The binder, an antibody Fv, covers a largely helical surface of an acyl carrier protein from Bacteroidota, where a small hydrophobic patch lies among mostly acidic side chains. All structures and outcomes here come from prediction, and nothing has been measured.

Target: MNEEKLIEIVIEILKNAKKQIPANISMNMDLRNDLGLDSFNLAEMTVRIEDITGIDVFEAGVISTLQDAINRLK

Starting design: VH: QVQLVQSGSELKKPGASVRISCKASGYTSTLSFMNWVRQAPGQGLEWMGWINISTGKPTYAQAFTGRFVFSLDTSVNTAYLQINSLEAGDTAVYYCARLDFSSRGALAYWGQGTLVTVSS VL: QSALTQPPSASGSPGQSVTISCTGTSSNIGGDFYVSWYQQHPGSAPKLIIYENSKRPSGVPDRFSGSKSGNTASLTVSGLQAEDEADYYCSSFTDSRRIVFGGGTKLTVL

The predicted pose of the binder on its target:
């Protein structure tokens, strides 16, 4: 799992939720406040990440950014 | 349409174990979780937790982090709830309910329920 | 029981409207989460009647409507009929990735 794939996952979730997609997504954007992901969108994101990696990035607690997610996948 | 068919009622003594099955049929959308919901006689609905259908990883509500075990057998599209060391307070109807992300977290599909009676 | 509070009972006469409230907190209903409503007749499994705060599944009559404002969700049953006599539960996600139910409301049609 790399940054590019994680950004693709977020874009797909936003598209399916019919939400605005920021023109440039950076790894330090806040998942809720900057990317507009609600709690259900975040649950979907963690399932998609777990399907690829076997890791539940929320298991050790709540994360705030895509960078936090990548750090838990190392 | 998705249908969830649960195993039949159980009469057990304290200290025994029980395993409830929930067989799914029909097509579902992606990103699904099988939920377990308890309803004691005359009481409301209580979420017990869920199991991720894709990974088989369970998540338990705090009150259910001990004697309760969720599992899957994907070869027969069946989820299981096992309750160990049964107590009289475990007497309840147990529902499986499927959450699909297309329903935005709603429990759109429910099994018919399985009554477990724990009596000495 | 989580933070979702429903009145334990409600009643109305045939043809009237009844509204059932479901009050939570900023950690569930009040924080951008989706509210669902379930109808349960005696001896039967719960049935989803409202999802995504206000949407109806196929086959649910339009006399069932849902809304949400702040920490409170509402289910309104208009044109009350005898078969609407049932228990009604609200549900929401929480900010700790849990599903919570309200305590339930017994609706009686007089």
């Amino acid at each position: 799992m790399n940054e590019e794939k994680l950004i693709e996952i977020v874009i797909e979730i936003l598209k399916n939720a019919k939400k605005q997609i920021p023109a440039n997504i950076s790894m330090n954007m806040d998942l809720r406040n900057d990317l507009g992901l609600d709690s259900f969108n975040l649950a979907e994101m963690t399932v998609r990440i777990e399907d690829i990696t076997g890791i539940d990035v929320f298991e050790a607690g709540v994360i705030s950014t895509l960078q936090d997610a990548i750090n838990r996948l190392k | 349409q998705v249908q969830l068919v649960q195993s039949g009622s159980e009469l057990k003594k304290p200290g025994a174990s029980v395993r409830i099955s929930c067989k799914a049929s029909g097509y579902t959308s992606t990103l699904s979780f099988m939920n377990w919901v308890r309803q004691a006689p005359g009481q409301g609905l209580e979420w017990m937790g869920w199991i991720n259908i894709s990974t088989g990883k369970p998540t338990y509500a705090q009150a259910f982090t001990g004697r309760f075990v969720f599992s899957l057998d994907t070869s027969v599209n069946t989820a299981y709830l096992q309750i160990n060391s049964l107590e009289a307070g475990d007497t309840a109807v147990y529902y499986c309910a499927r959450l699909d992300f297309s329903s935005r977290g709603a429990l759109a599909y429910w099994g018919q329920g399985t009554l477990v009676t724990v009596s000495s | 029981q989580s933070a979702l509070t429903q009145p334990p009972s409600a009643s109305g006469s045939p043809g009237q409207s009844v509204t059932i409230s479901c009050t939570g907190t900023s950690s569930n209903i009040g924080g951008d989460f989706y509210v669902s409503w379930y109808q349960q007749h005696p001896g039967s499994a719960p049935k989803l009647i409202i999802y995504e705060n206000s949407k109806r599944p196929s086959g649910v009559p339009d006399r069932f409507s849902g809304s949400k404002s702040g920490n409170t969700a509402s289910l309104t049953v208009s044109g009350l009929q005898a078969e609407d006599e049932a228990d009604y539960y609200c549900s929401s996600f929480t900010d700790s990735r849990r599903i919570v139910f309200g305590g339930g409301t017994k609706l009686t049609v007089l």

Residues marked HC (heavy chain) or LC (light chain) belong to the binder, and unmarked ones to the target. Numbering is sequential along each chain.

## HC L99F

The mutant HC L99F, in CDR-H3, scores above the starting design and becomes the running best. Neither leucine nor phenylalanine holds a steady target contact here, so the contacts do not explain the gain. The ring may help support the loop near Phe40.

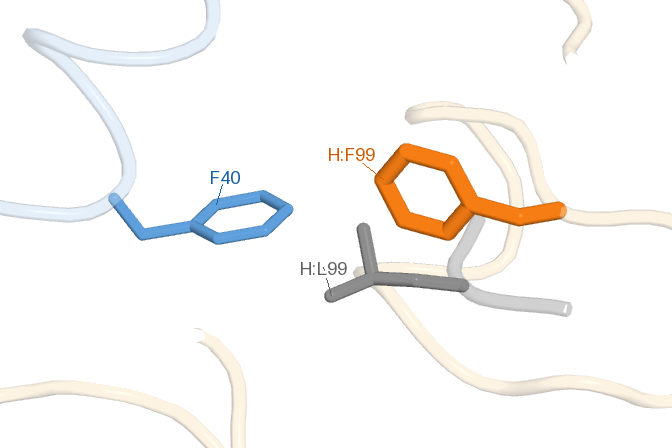
HC L99F near Phe40, with the old side chain gray, the new one orange and the target blue. These views use one predicted model apiece and draw its polar contacts as dashes; a bond that most other predictions lack is treated as absent in the text.

## HC G105T and LC Y34R

Together, HC G105T and LC Y34R score above the running best, and both are kept. In CDR-L1, LC Arg34 packs against Phe40 as the tyrosine did and adds a salt bridge to Asp38. In CDR-H3, HC Thr105 gives up the glycine's faint contact with Phe40, while elsewhere HC Asn52 gains a hydrogen bond to Asp51. The new charge pair plausibly helps, but neither edit is tested alone.

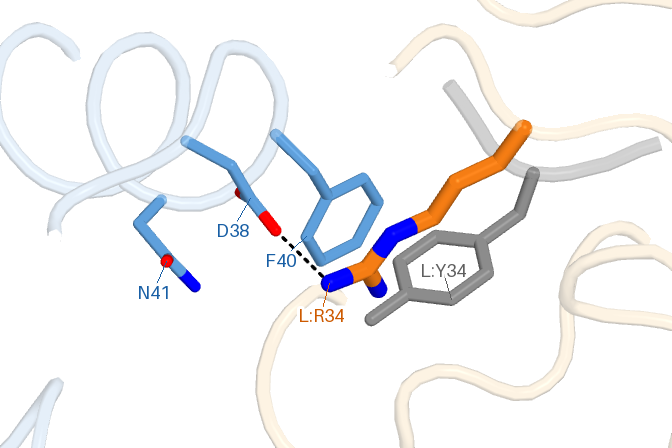
LC Y34R with Asp38, Phe40 and Asn41.

## HC R104Y

HC R104Y scores far below the running best. The CDR-H3 arginine rested against Ala17, whereas the tyrosine lies on Val47, Arg48 and Asp51 and hydrogen-bonds to the last. The pose shifts: HC Leu31 leaves Glu44 and Arg48, and HC Asn52 loses Asp51. New contacts form, but apparently do not make up for the disturbed arrangement.

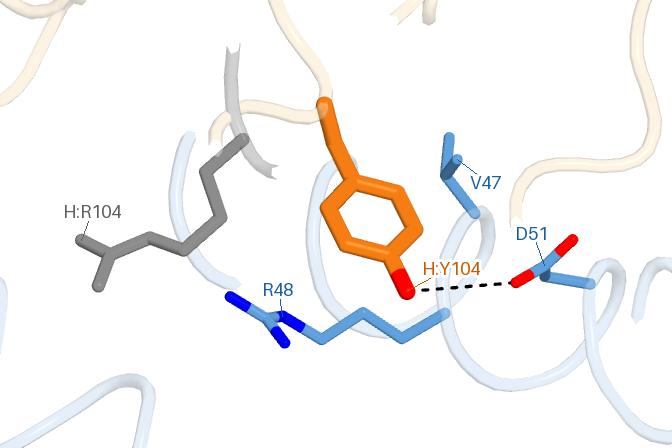
HC R104Y with Val47, Arg48 and Asp51, the old binder laid onto the new pose.

## LC R97Y

With LC R97Y, in CDR-L3, the score falls far below the running best. The arginine formed salt bridges to Glu50 and Asp56, hydrogen-bonded to Thr46 and packed against Thr46 and Val47. Tyrosine touches only Ala43, and a neutral ring is probably a poor partner for this acidic edge.

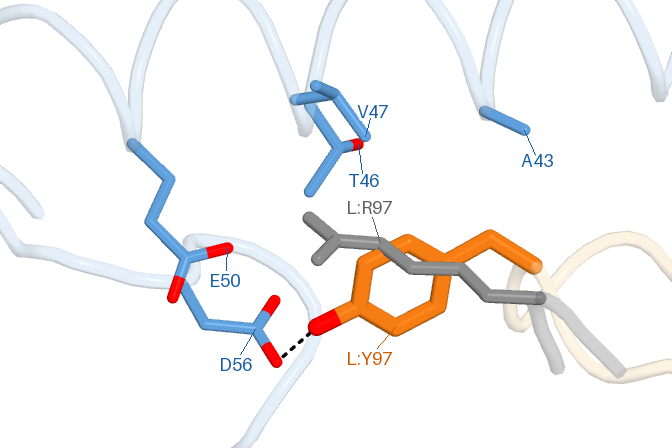
LC R97Y with Ala43, Thr46, Val47, Glu50 and Asp56.

## HC R104K and LC D32G

The pair HC R104K and LC D32G scores below the running best. HC Lys104 loses the Ala17 contact. In CDR-L1, LC Asp32 had a salt bridge to Arg32, packed on Asp38 and Ser39, and hydrogen-bonded to the side chain and backbone of Ser39; glycine merely brushes Asp38. That larger loss is the likelier cause, even though LC Asp95 picks up a hydrogen bond to Ser39.

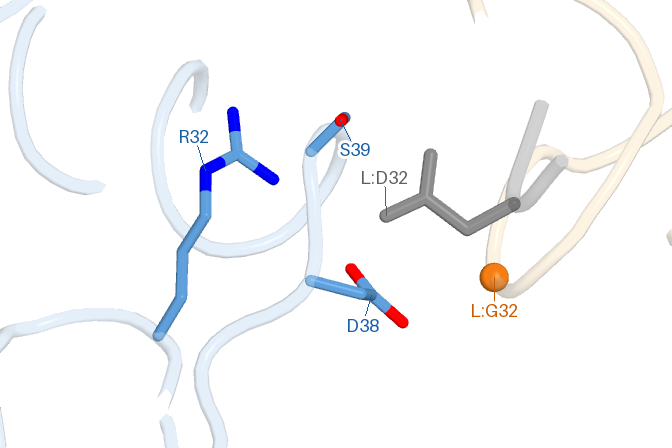
LC D32G with Arg32, Asp38 and Ser39 of the target.

## HC R104K

Alone, HC R104K scores level with the running best and is not kept. Lysine trades the Ala17 contact for a hydrogen bond to the backbone of Asn16. Either long, positive side chain seems acceptable, which points to LC D32G as the cause of the previous drop.

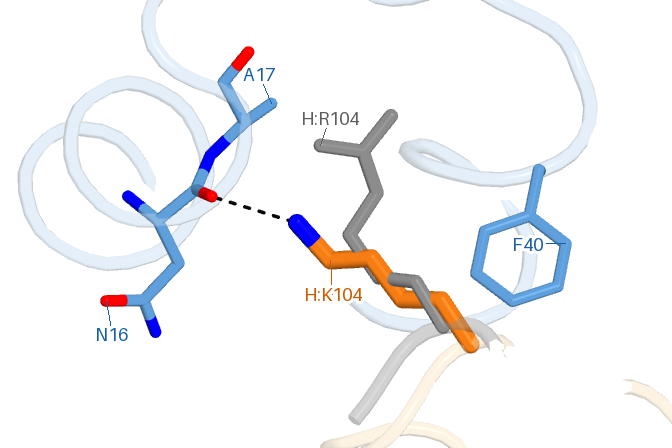
HC R104K with Asn16, Ala17 and Phe40.

## HC F101L

HC F101L leaves the design scoring far below the running best. The CDR-H3 phenylalanine spans Phe40, Ala43, Glu44 and Val47 along the helix. Leucine keeps the hydrophobic partners but no longer reaches Glu44, and LC Asp32 stops packing on Ser39. The patch appears to need the broad ring, and greasiness alone is not enough.

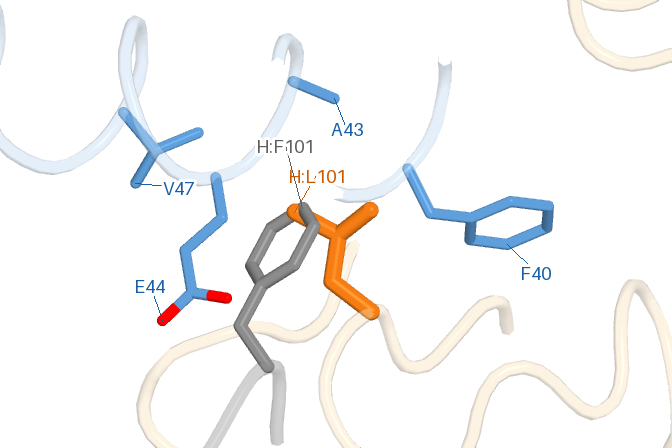
HC F101L with Phe40, Ala43, Glu44 and Val47.

## LC R97K

For LC R97K the score is about the same as the running best, so arginine stays. Lysine keeps the Asp56 salt bridge and a hydrogen bond to Thr46, and touches Ala43, while losing Glu50 and Val47. Set beside tyrosine, this suggests that a positive charge reaching Asp56 matters most.

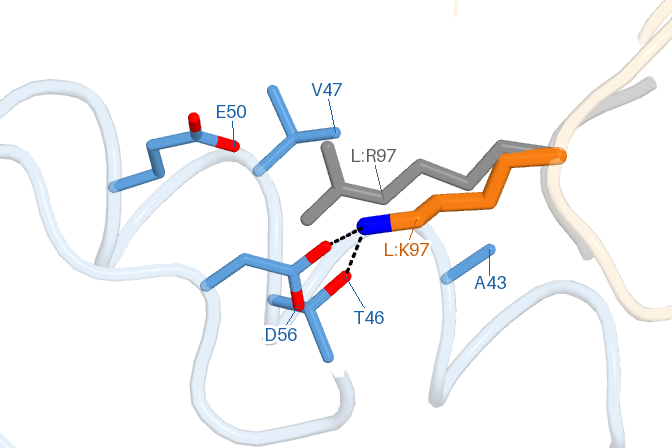
LC R97K with Ala43, Thr46, Val47, Glu50 and Asp56.

## LC F33L

The CDR-L1 edit LC F33L scores above the running best and is carried forward. Phenylalanine packed against Ser39, which leucine only grazes, and LC Arg97 loses Val47 and Glu50. These losses do not explain the gain, though they suggest that a ring is unnecessary beside this small polar residue.

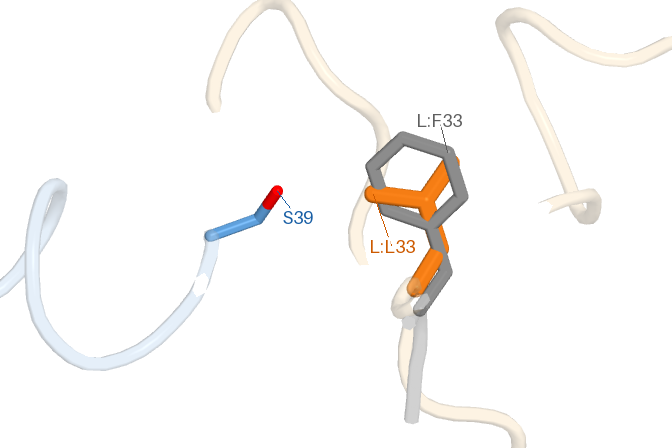
LC F33L with Ser39.

## LC F93Q

LC F93Q scores far below the running best. The CDR-L3 ring packed against Phe40 and Ala43, while glutamine hardly reaches Ala43, and LC Asp32 now sits close to the like-charged Asp38. A polar amide probably leaves this side of the hydrophobic patch poorly covered.

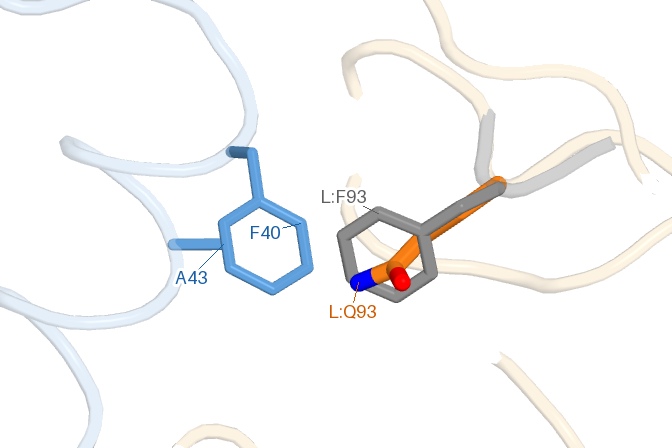
LC F93Q with Phe40 and Ala43.

## HC F33P and HC F101V

Combining HC F33P and HC F101V gives a score far below the running best. No reliable pose is predicted. Both original rings lay on Val47, and HC Phe101 also covered Phe40, Ala43 and Glu44. Proline may distort CDR-H1 as well, but the two effects cannot be separated.

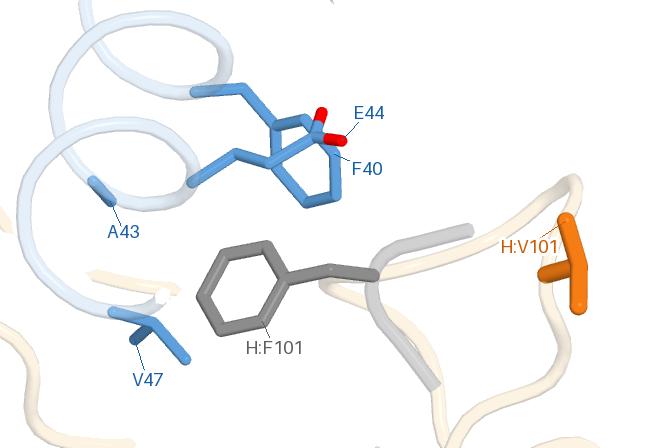
HC F101V laid onto the earlier design's pose, with Phe40, Ala43, Glu44 and Val47.

## HC F101G

HC F101G also scores far below the running best, again without a dependable pose. Glycine removes the side chain that lay across the helix from Phe40 to Val47 and may loosen the loop. As with leucine, the result suggests that this ring anchors the interface.

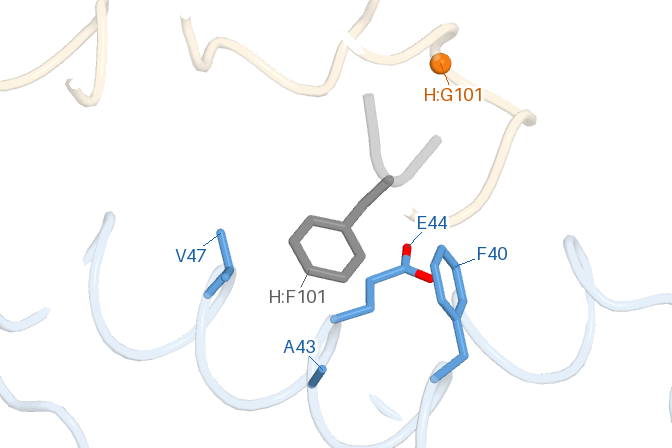
HC F101G laid onto the earlier design's pose, with Phe40, Ala43, Glu44 and Val47.

## LC D32E and LC R34Y

The mutant carrying LC D32E and LC R34Y scores far below the running best. The longer LC Glu32 keeps the salt bridge to Arg32 but loses all contact with Ser39. Restoring LC Tyr34 preserves packing on Phe40 but turns the Asp38 salt bridge into a hydrogen bond. Either change could account for the drop.

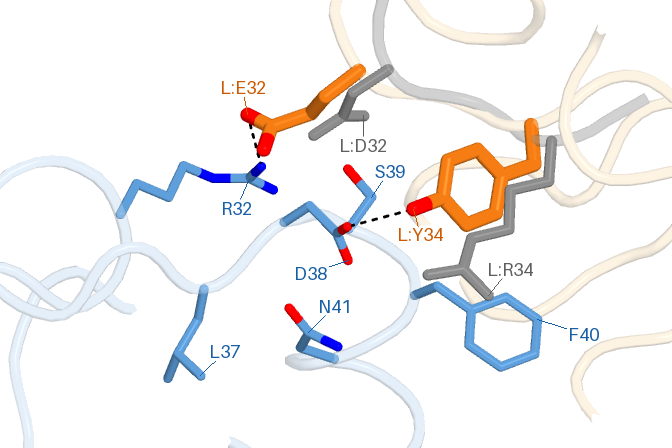
LC D32E and LC R34Y with Arg32, Leu37, Asp38, Ser39, Phe40 and Asn41 of the target.

## HC F101L and LC R97E

Paired, HC F101L and LC R97E score far below the running best. The prediction settles on no trustworthy pose. LC Arg97 had packed on Ala43 and Phe58 and paired with Asp56, which glutamate would be expected to repel. HC F101L was already costly alone, so the charge reversal's share is uncertain.

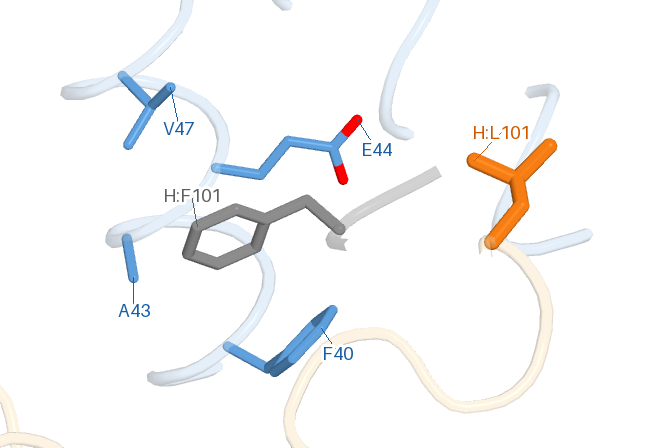
HC F101L laid onto the earlier design's pose, with Phe40, Ala43, Glu44 and Val47.

## HC A108K

HC A108K scores on a par with the running best and is left out. Neither side chain at this CDR-H3 position has a lasting target contact. Extra positive charge seems to offer little without an acidic partner in reach.

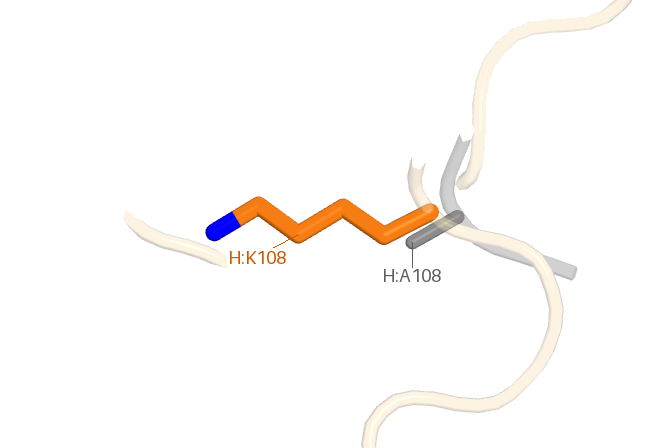
HC A108K, with no target residue close enough to draw.

## HC N52R and LC D32S

With HC N52R and LC D32S, the mutant scores below the running best. In CDR-H2, HC Arg52 replaces the hydrogen bond to Asp51 with a salt bridge and packs on Val47. LC Ser32, however, only skims Arg32, Asp38 and Ser39. The lost aspartate contacts may outweigh any benefit from the arginine, which is not tested alone.

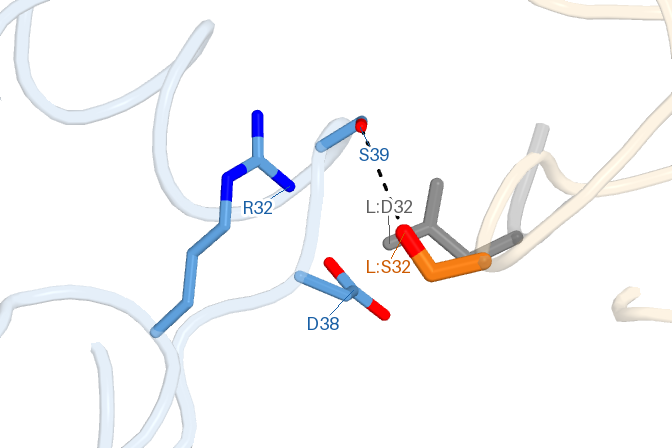
LC D32S with Arg32, Asp38 and Ser39 of the target.

## LC D32G

On its own, LC D32G scores far below the running best. The salt bridge to Arg32 and the hydrogen bonds to Ser39 disappear, leaving a faint contact with Asp38. This isolates the aspartate's importance and fits the declines whenever it is replaced.

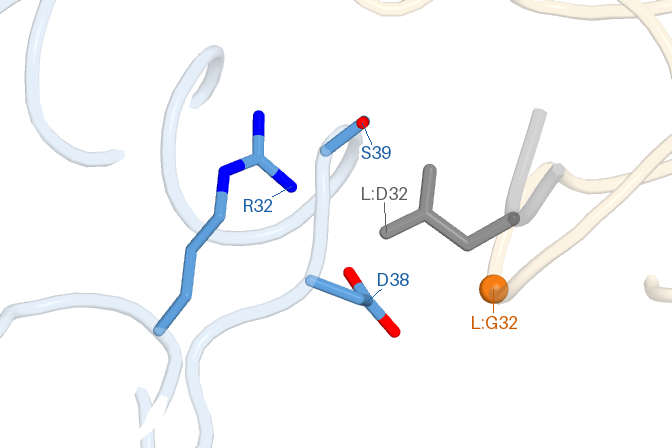
LC D32G with Arg32, Asp38 and Ser39 of the target.

## What the target wants

The overall best design carries HC L99F, HC G105T, LC F33L and LC Y34R. It scores far above the start, and its predicted interface is moderately confident.

Final design: VH: QVQLVQSGSELKKPGASVRISCKASGYTSTLSFMNWVRQAPGQGLEWMGWINISTGKPTYAQAFTGRFVFSLDTSVNTAYLQINSLEAGDTAVYYCARFDFSSRTALAYWGQGTLVTVSS VL: QSALTQPPSASGSPGQSVTISCTGTSSNIGGDLRVSWYQQHPGSAPKLIIYENSKRPSGVPDRFSGSKSGNTASLTVSGLQAEDEADYYCSSFTDSRRIVFGGGTKLTVL

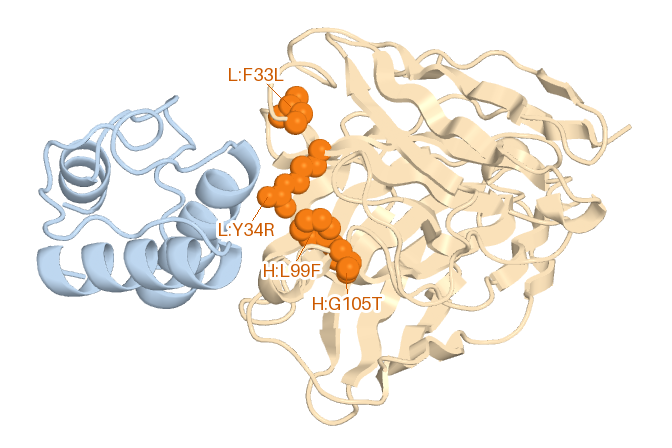
The final complex, with the target pale blue, the binder pale orange and side chains that differ from the start as orange spheres.

The predictions favor aromatic cover for the hydrophobic patch. HC Phe101 lies across Phe40, Ala43, Glu44 and Val47, and LC Phe93 covers Phe40 and Ala43. HC Phe33 meets Val47, and in the final model HC Phe99 also reaches Phe40.

Around the patch they favor matched charges: LC Asp32 for Arg32 and Ser39, arginine or lysine at LC 97 for Asp56, and probably LC Arg34 for Asp38. Either arginine or lysine suits HC 104, and leucine is preferred to phenylalanine at LC 33.

The changes to avoid, by these predictions, are shrinking HC Phe101, making LC Phe93 polar, replacing LC Asp32, and putting tyrosine at LC 97 or HC 104.